User: What surface of the transcriptional regulatory protein TcrA does this minibinder cover?

The target sequence: MEESLSFKILIVEDQRALRMVMSRLLTKLGHQVEAVESGPAAIAALDQFCPEVIFSDISMPEMNGYELVRLLRQREELTGTYFVAMTGMGKQSDDDSVRDSRFDEHLVKPVDVERLQQLFEQLSRR

The starting binder: MKSEKEELSERFERLMPKFAKKYPGFAEELRELFERAYFKNVTWILELIIDVMEDLTENPDDFDAEDLEQVYEVLDDMLKRAKPSEARR

The predicted pose of the binder on its target:
């Protein structure tokens, strides 16, 4: 039996502090984590890292999370990748993000550990 | 026989001298967070604070005051939202 909860994860988050904390948290949960500061950096990282799960901030300068996921969905190697939007507190918009459905799930920052574990449990069953 | 959080507290104290040398002002803030997590019995945050402390200590690129304030705010918000780990597995 192999461990069922270790995923290759890419974090796209422009806030250095949150990027560091999230990366350490997900690594402590047993995952292989790469973290980048922007959409363009995320695209570049895909040359050397094929994530199974992508956590992306929505509100980023230059390229927001909606633009990023639209581009990444075009990549064949990411067809099975699970896309999670990370939104700020009090910004759980229930209209625009649902309309596009480009993200598989939306989570409020900072992300609850129990919710993360539930997510990875769910993904392990696939 | 030591509890898990007592072991984590001992590890925190072993790391603190080197950390405080690098970030003396922030070291007091990080200790405050650790003590609150200890009192609230939130073991996973204790572990996270220790990991962050190690990362900050060993990172060749120093965090400035604004970055450190954001580290505090993220950890503080996580701690305020967290449920105690008391009898849970």
């Amino acid at each position: 039996m192999e461990e069922s909860l270790s995923f290759k994860i890419l974090i796209v988050e422009d806030q250095r502090a949150l990027r560091m904390v999230m990366s350490r948290l997900l690594t402590k949960l047993g995952h292989q984590v790469e973290a980048v500061e922007s959409g363009p950096a995320a695209i570049a990282a895909l040359d050397q890292f094929c994530p199974e799960v992508i956590f992306s901030d929505i509100s980023m300068p230059e390229m927001n999370g909606y633009e990023l996921v639209r581009l990444l969905r075009q990549r064949e190697e990411l067809t099975g990748t699970y896309f999670v939007a990370m939104t700020g507190m009090g910004k759980q918009s229930d209209d625009d993000s649902v309309r596009d459905s480009r993200f598989d799930e939306h989570l409020v920052k900072p992300v609850d550990v129990e919710r993360l574990q539930q997510l990875f449990e769910q993904l392990s069953r696939r | 026989m030591k509890s898990e959080k007592e072991e984590l507290s001992e590890r925190f104290e072993r790391l603190m001298p080197k950390f405080a040398k690098k970030y003396p002002g922030f070291a007091e803030e990080l200790r405050e967070l650790f003590e609150r997590a200890y009192f609230k019995n939130v073991t996973w945050i204790l572990e996270l604070i220790i990991d962050v402390m190690e990362d900050l200590t060993e990172n060749p690129d120093d965090f400035d005051a604004e970055d450190l304030e954001q580290v505090y705010e993220v950890l503080d918000d996580m701690l305020k939202r967290a449920k105690p780990s008391e009898a849970r597995r």

Model: It covers the target helix running from Arg16 to Lys28, plus a neighboring patch around Pro110 and Val113. The binder meets this mix of nonpolar and positively charged side chains with helix 3, helix 4 and the loop between them. All structures and outcomes here are computed, and none is confirmed by experiment.

User: What does D62P/D67Q do, in that loop and helix 4?

Model: It is predicted to strengthen binding, so this candidate becomes the incumbent. Binder Asp62 only grazes target Arg16, whereas Pro62 hydrogen-bonds to it through the backbone. Gln67 replaces a salt bridge to Arg16 with a hydrogen bond, and binder Asp61 gains a salt bridge there. Proline may steady the loop, but neither swap can be credited alone.

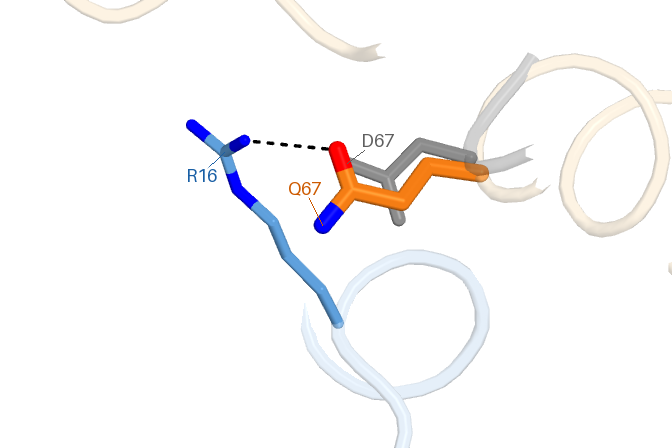
D67Q beside target Arg16, with the old side chain gray, the new one orange and the target blue. Here and below, any dashes link polar atoms that lie close in one sampled model; the text follows the consensus of the predictions, so the two can differ.

User: And L48T, in helix 3?

Model: The modelled interaction gets weaker. Binder Leu48 rests against target Val21, Arg24 and Leu25, while threonine only brushes Leu25 and Lys28. The shorter, more polar side chain probably leaves this space underfilled.

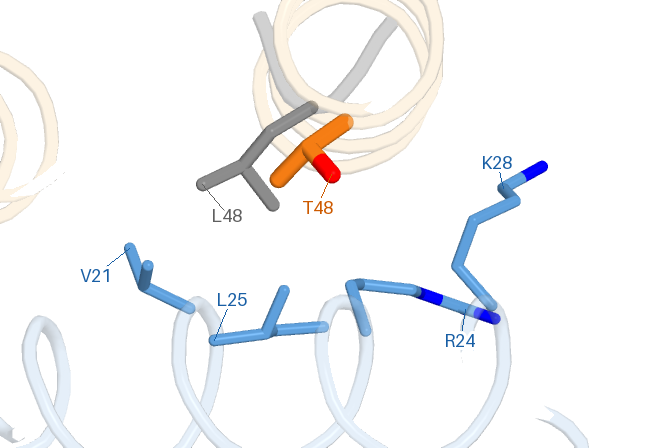
L48T with target Val21, Arg24, Leu25 and Lys28.

User: How about D55Y, further along that helix?

Model: This candidate is predicted to bind more tightly and takes over as incumbent. Binder Asp55 forms a salt bridge with target Arg24; tyrosine instead lies against both Met20 and Arg24. Binder Asp51 switches its salt bridge from Lys28 to Arg24. The ring likely adds nonpolar coverage while the arginine keeps a charged partner.

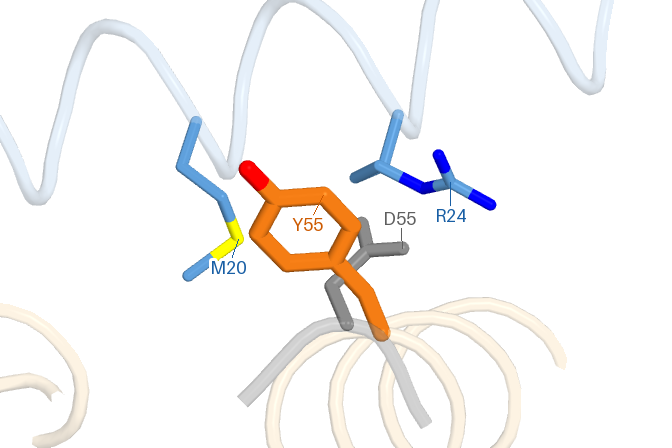
D55Y with target Met20 and Arg24.

User: What happens with V52E, also in helix 3?

Model: It is predicted to destabilize the complex greatly. Binder Val52 contacts target Met20, whereas glutamate pairs with Arg24. Binder Asp51 returns to Lys28, Leu56 loses Met20, and Asp61 loses its backbone hydrogen bond to Arg16. Even with a new salt bridge from binder Lys83 to target Glu114, a charge seems costly in this nonpolar spot.

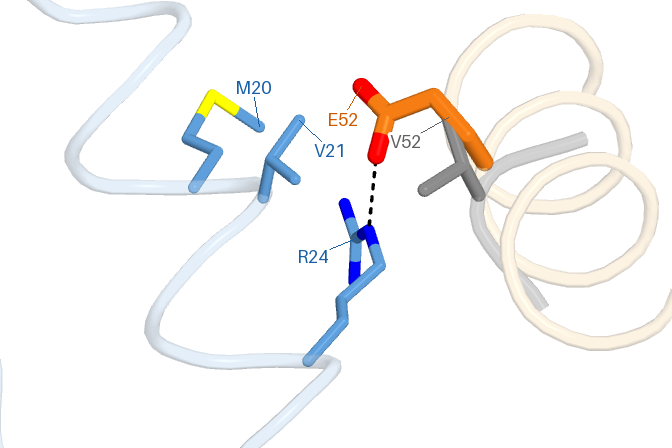
V52E with target Met20, Val21 and Arg24.

User: What about I45M/V71A, in helices 3 and 4?

Model: Predicted binding is about the same, so the incumbent stays. Binder residue 45 has no lasting target contact in either form. Alanine at 71 gives up most of valine's contact with target Ala17 and Met20, but binder Gln67 settles against Arg16 and Leu75 against Val21, perhaps compensating.

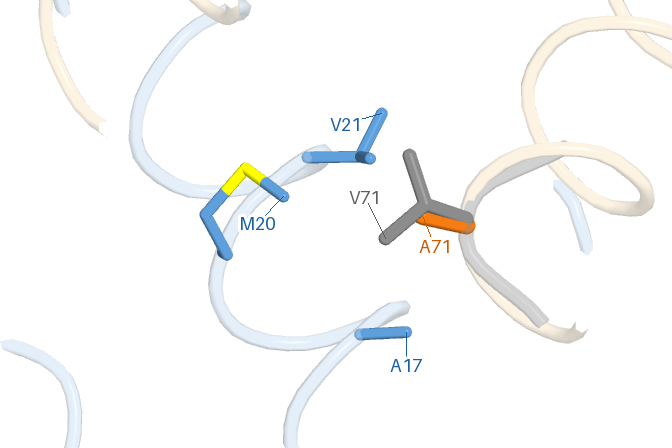
V71A with target Ala17, Met20 and Val21.

User: And L48V/F63M, in helix 3 and the loop?

Model: By the model, this pair is less likely to bind. Binder Val48 loses leucine's contact with target Arg24 and scarcely reaches Leu25, while Met63 keeps phenylalanine's contacts with Arg16 and Met20. Binder Trp44 loses Leu25 and Met78 loses Val21, though Arg81 gains a hydrogen bond to the Val108 backbone. Shortening residue 48 is a plausible cause, as with threonine, but the swaps are not separated.

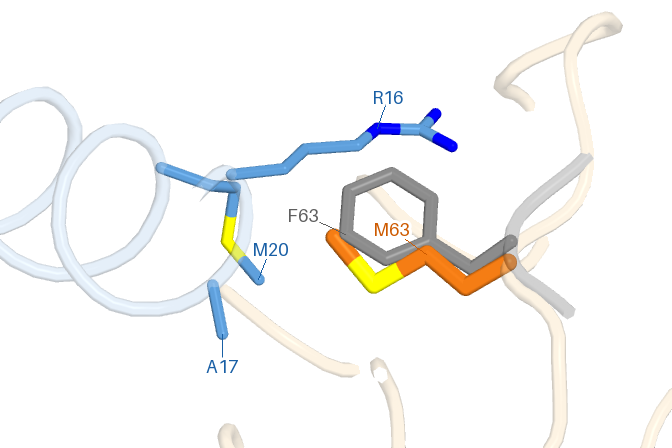
F63M with target Arg16, Ala17 and Met20.

User: What does V71A do alone?

Model: It leaves the modelled interaction essentially unchanged. Contact with target Ala17 and Met20 fades again, and binder Gln67 and Leu75 make the same new contacts, while Arg81 slips off Pro110. Neighbors apparently make up for the smaller side chain.

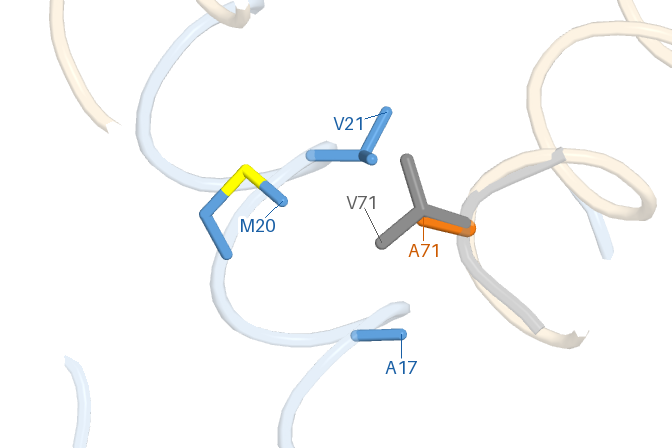
V71A with target Ala17, Met20 and Val21.

User: How does W44F fare, in helix 3?

Model: It is predicted to bind about as tightly as the incumbent. Phenylalanine keeps tryptophan's contacts with target Leu25 and Val113 and adds Lys28 and Leu29. Binder Lys83 meets Glu114, while Arg81 leaves Pro110. Either ring seems to suit this largely nonpolar patch.

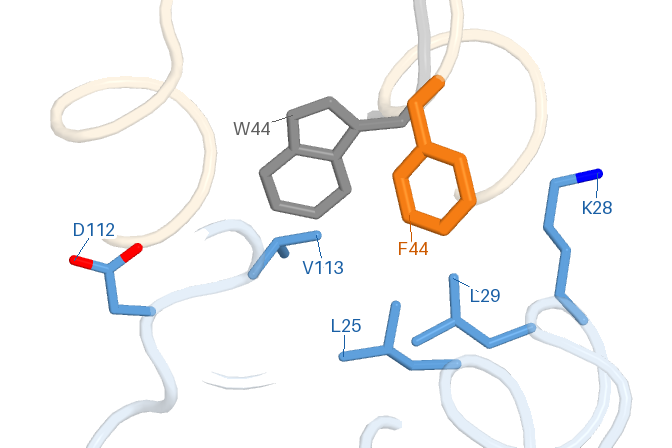
W44F with target Leu25, Lys28, Leu29, Asp112 and Val113.

User: What about P62K/M78Q, in the loop and helix 4?

Model: The modelled interaction gets much weaker. Binder Lys62 keeps the backbone hydrogen bond to target Arg16 and leans against it, but Asp61 and Gln67 lose their bonds to that arginine. Gln78 trades methionine's contacts with Val21 and Pro110 for a hydrogen bond to the Val111 backbone. A positive charge beside Arg16, lost nonpolar contact, or both could be responsible.

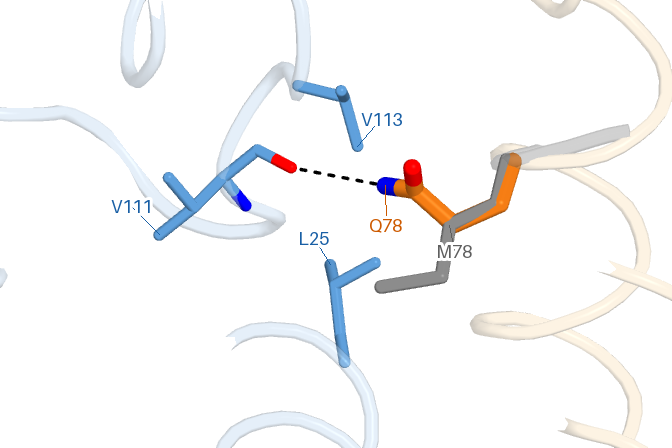
M78Q with target Leu25, Val111 and Val113, the old binder overlaid on the new pose.

User: And K83R, in the loop after helix 4?

Model: Predicted binding hardly moves. Lysine and arginine carry the same charge, and both only skim target Glu114. Binder Arg81 loses its nonpolar contact with Pro110 at no evident cost.

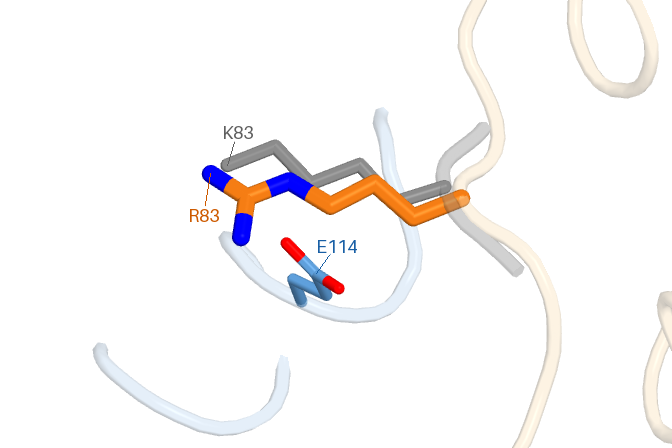
K83R with target Glu114.

User: What does R81K do, in helix 4?

Model: The complex is predicted to be about equally stable. Binder Arg81 lies against target Pro110 and hydrogen-bonds to its backbone; lysine bonds to the Lys109 backbone instead. This target loop appears to accept either donor.

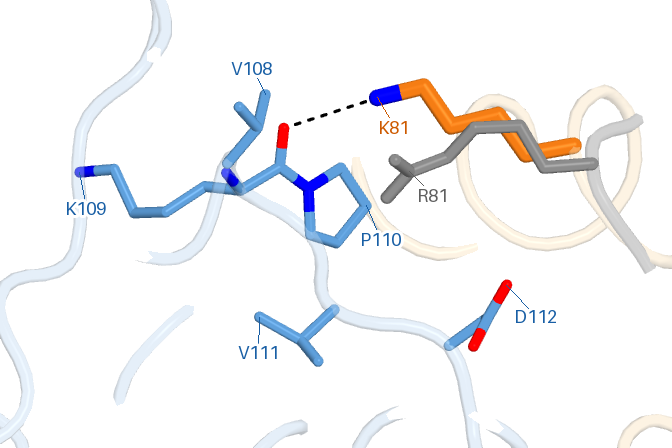
R81K with target Val108, Lys109, Pro110, Val111 and Asp112.

User: How about D61N, in the loop between helices 3 and 4?

Model: By the model, it is about as likely to bind. Asparagine drops the salt bridge to target Arg16 but keeps the backbone hydrogen bond, suggesting that this charge is dispensable.

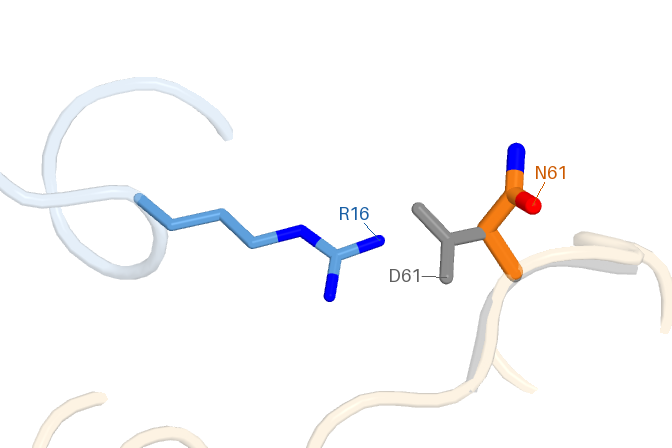
D61N with target Arg16.

User: And N59E/Q70T, in that loop and helix 4?

Model: The modelled interaction stays about level. Binder Glu59 turns asparagine's glancing contact with target Arg16 into a salt bridge, and residue 70 moves from Gln15 to Ala17. Elsewhere, gains such as binder Phe63 meeting Ala17 come with losses such as Met78 leaving Val21, and these may cancel.

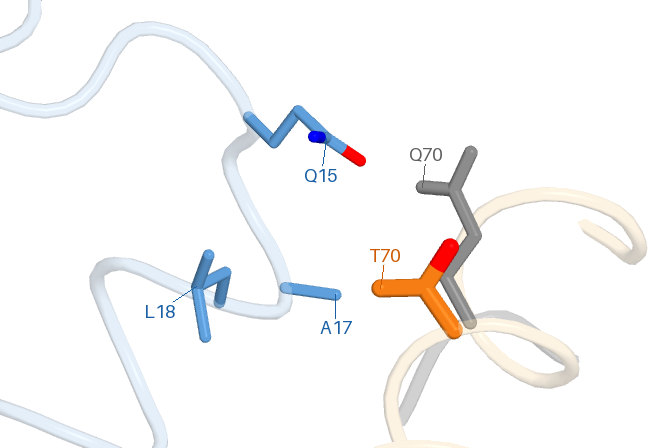
Q70T with target Gln15, Ala17 and Leu18.

User: What happens with K83Y?

Model: There is no appreciable change in predicted binding. Binder Lys83 is only marginally in reach of target Glu114, and tyrosine finds no consistent partner, so this position probably contributes little.

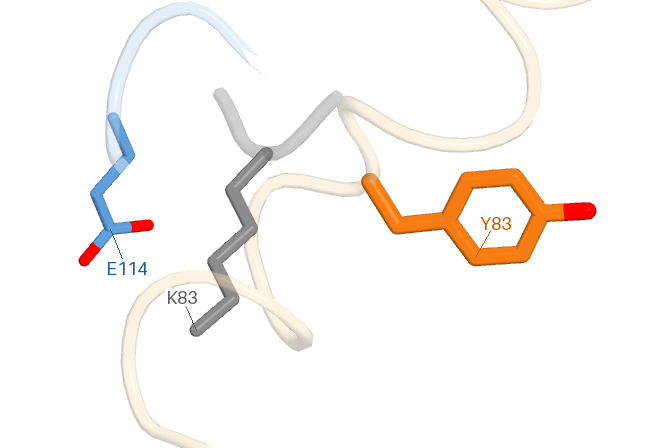
K83Y with target Glu114.

User: What about E7R/W44F, in helices 1 and 3?

Model: The pair is predicted to bind much like the incumbent. Binder residue 7 stays off the interface with either charge. Phe44 again adds target Lys28 and Leu29 to Leu25 and Val113, and binder Gln67 rests against Arg16, without evident benefit.

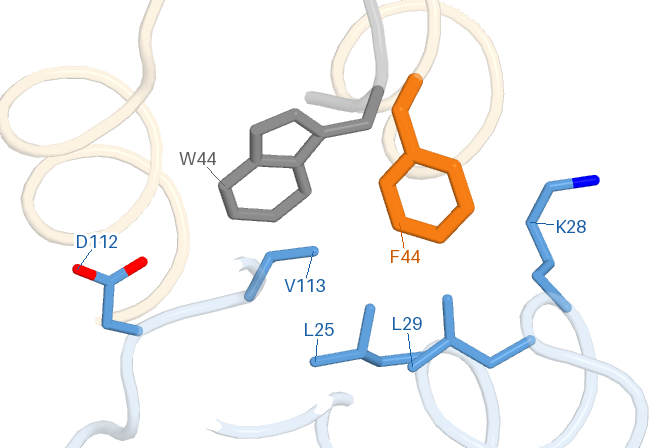
W44F with target Leu25, Lys28, Leu29, Asp112 and Val113.

User: And V52I/K83Y?

Model: Modelled binding is about unchanged. Binder Ile52 extends valine's contact with target Met20 to Val21 and Arg24, while Leu56 loses Met20. Tyr83, like lysine, only grazes Glu114. Unlike glutamate, isoleucine keeps position 52 nonpolar, which may be why it is tolerated.

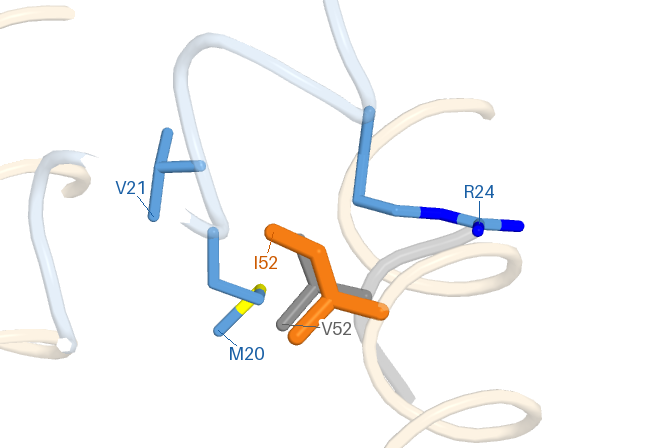
V52I with target Met20, Val21 and Arg24.

User: What does F63H do, in the loop?

Model: It is predicted to weaken binding sharply. Binder Phe63 sits against target Arg16 and Met20, but histidine holds no stable contact, and the binder docks differently. Its Trp44 loses Val113, Leu48 loses Leu25, and Tyr55 moves from Arg24 to Arg16. Since methionine keeps the local contacts, histidine's polarity is a likely cause.

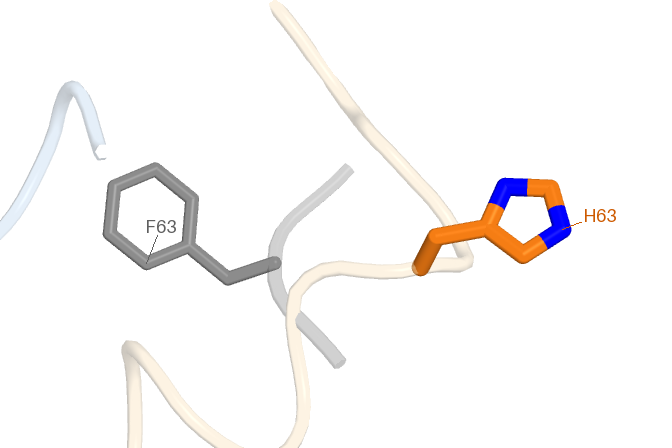
F63H, with the old binder overlaid on the new pose and no target residue near enough to draw.

User: How about E47P, in helix 3?

Model: Predicted stability stays about the same. Proline loses most of glutamate's contact with target Lys28, and binder Arg81 gains a hydrogen bond to the Lys109 backbone. Proline often disrupts helices, and the contacts do not explain its tolerance here.

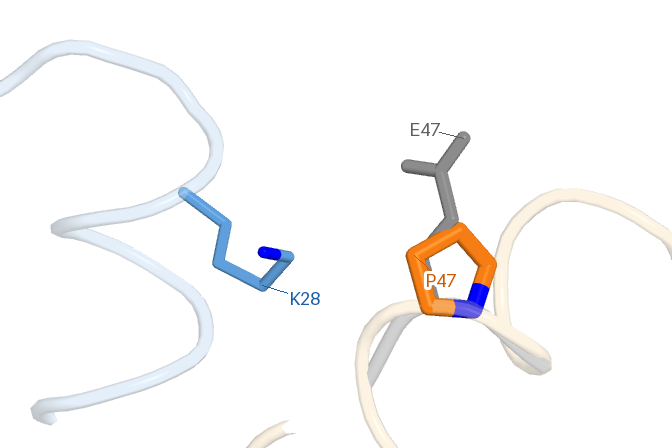
E47P with target Lys28.

User: Which design comes out best overall?

Model: The incumbent, carrying D55Y/D62P/D67Q. It is predicted to bind much more tightly than the start, with a confidently modelled interface.

Its sequence: MKSEKEELSERFERLMPKFAKKYPGFAEELRELFERAYFKNVTWILELIIDVMEYLTENPDPFDAEQLEQVYEVLDDMLKRAKPSEARR

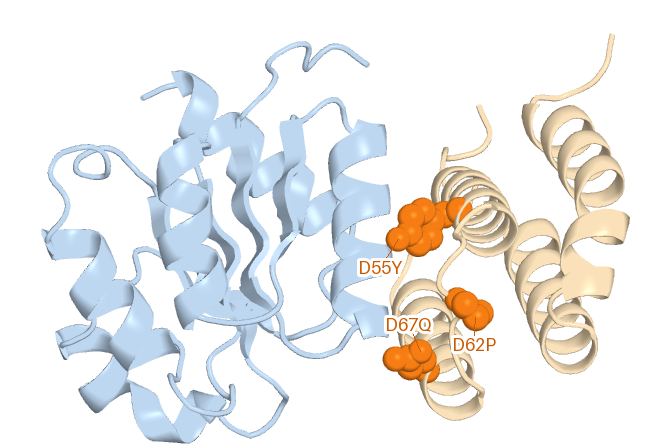
The final complex, with the target pale blue, the binder pale orange and side chains that differ from the start as orange spheres.

User: So what does this target want from a binder?

Model: The predictions favor nonpolar coverage of target Met20, Val21 and Leu25. On the binder, that means leucine at 48, valine or isoleucine at 52, tyrosine at 55, phenylalanine at 63 and an aromatic ring at 44. Methionine at 78 is worth keeping, though its role is never isolated.

Around that core, the favored design pairs binder Asp51 with target Arg24 and surrounds Arg16 with hydrogen bonds from the backbone at 61 and 62 and from Gln67. Pro62 and Gln67 are supported only as a pair. Binder positions 47, 61, 71, 81 and 83 tolerate the swaps tried, and extra salt bridges bring no dependable gain.

The predictions argue against a shorter side chain at 48, glutamate at 52, histidine at 63, and the combination of lysine at 62 with glutamine at 78.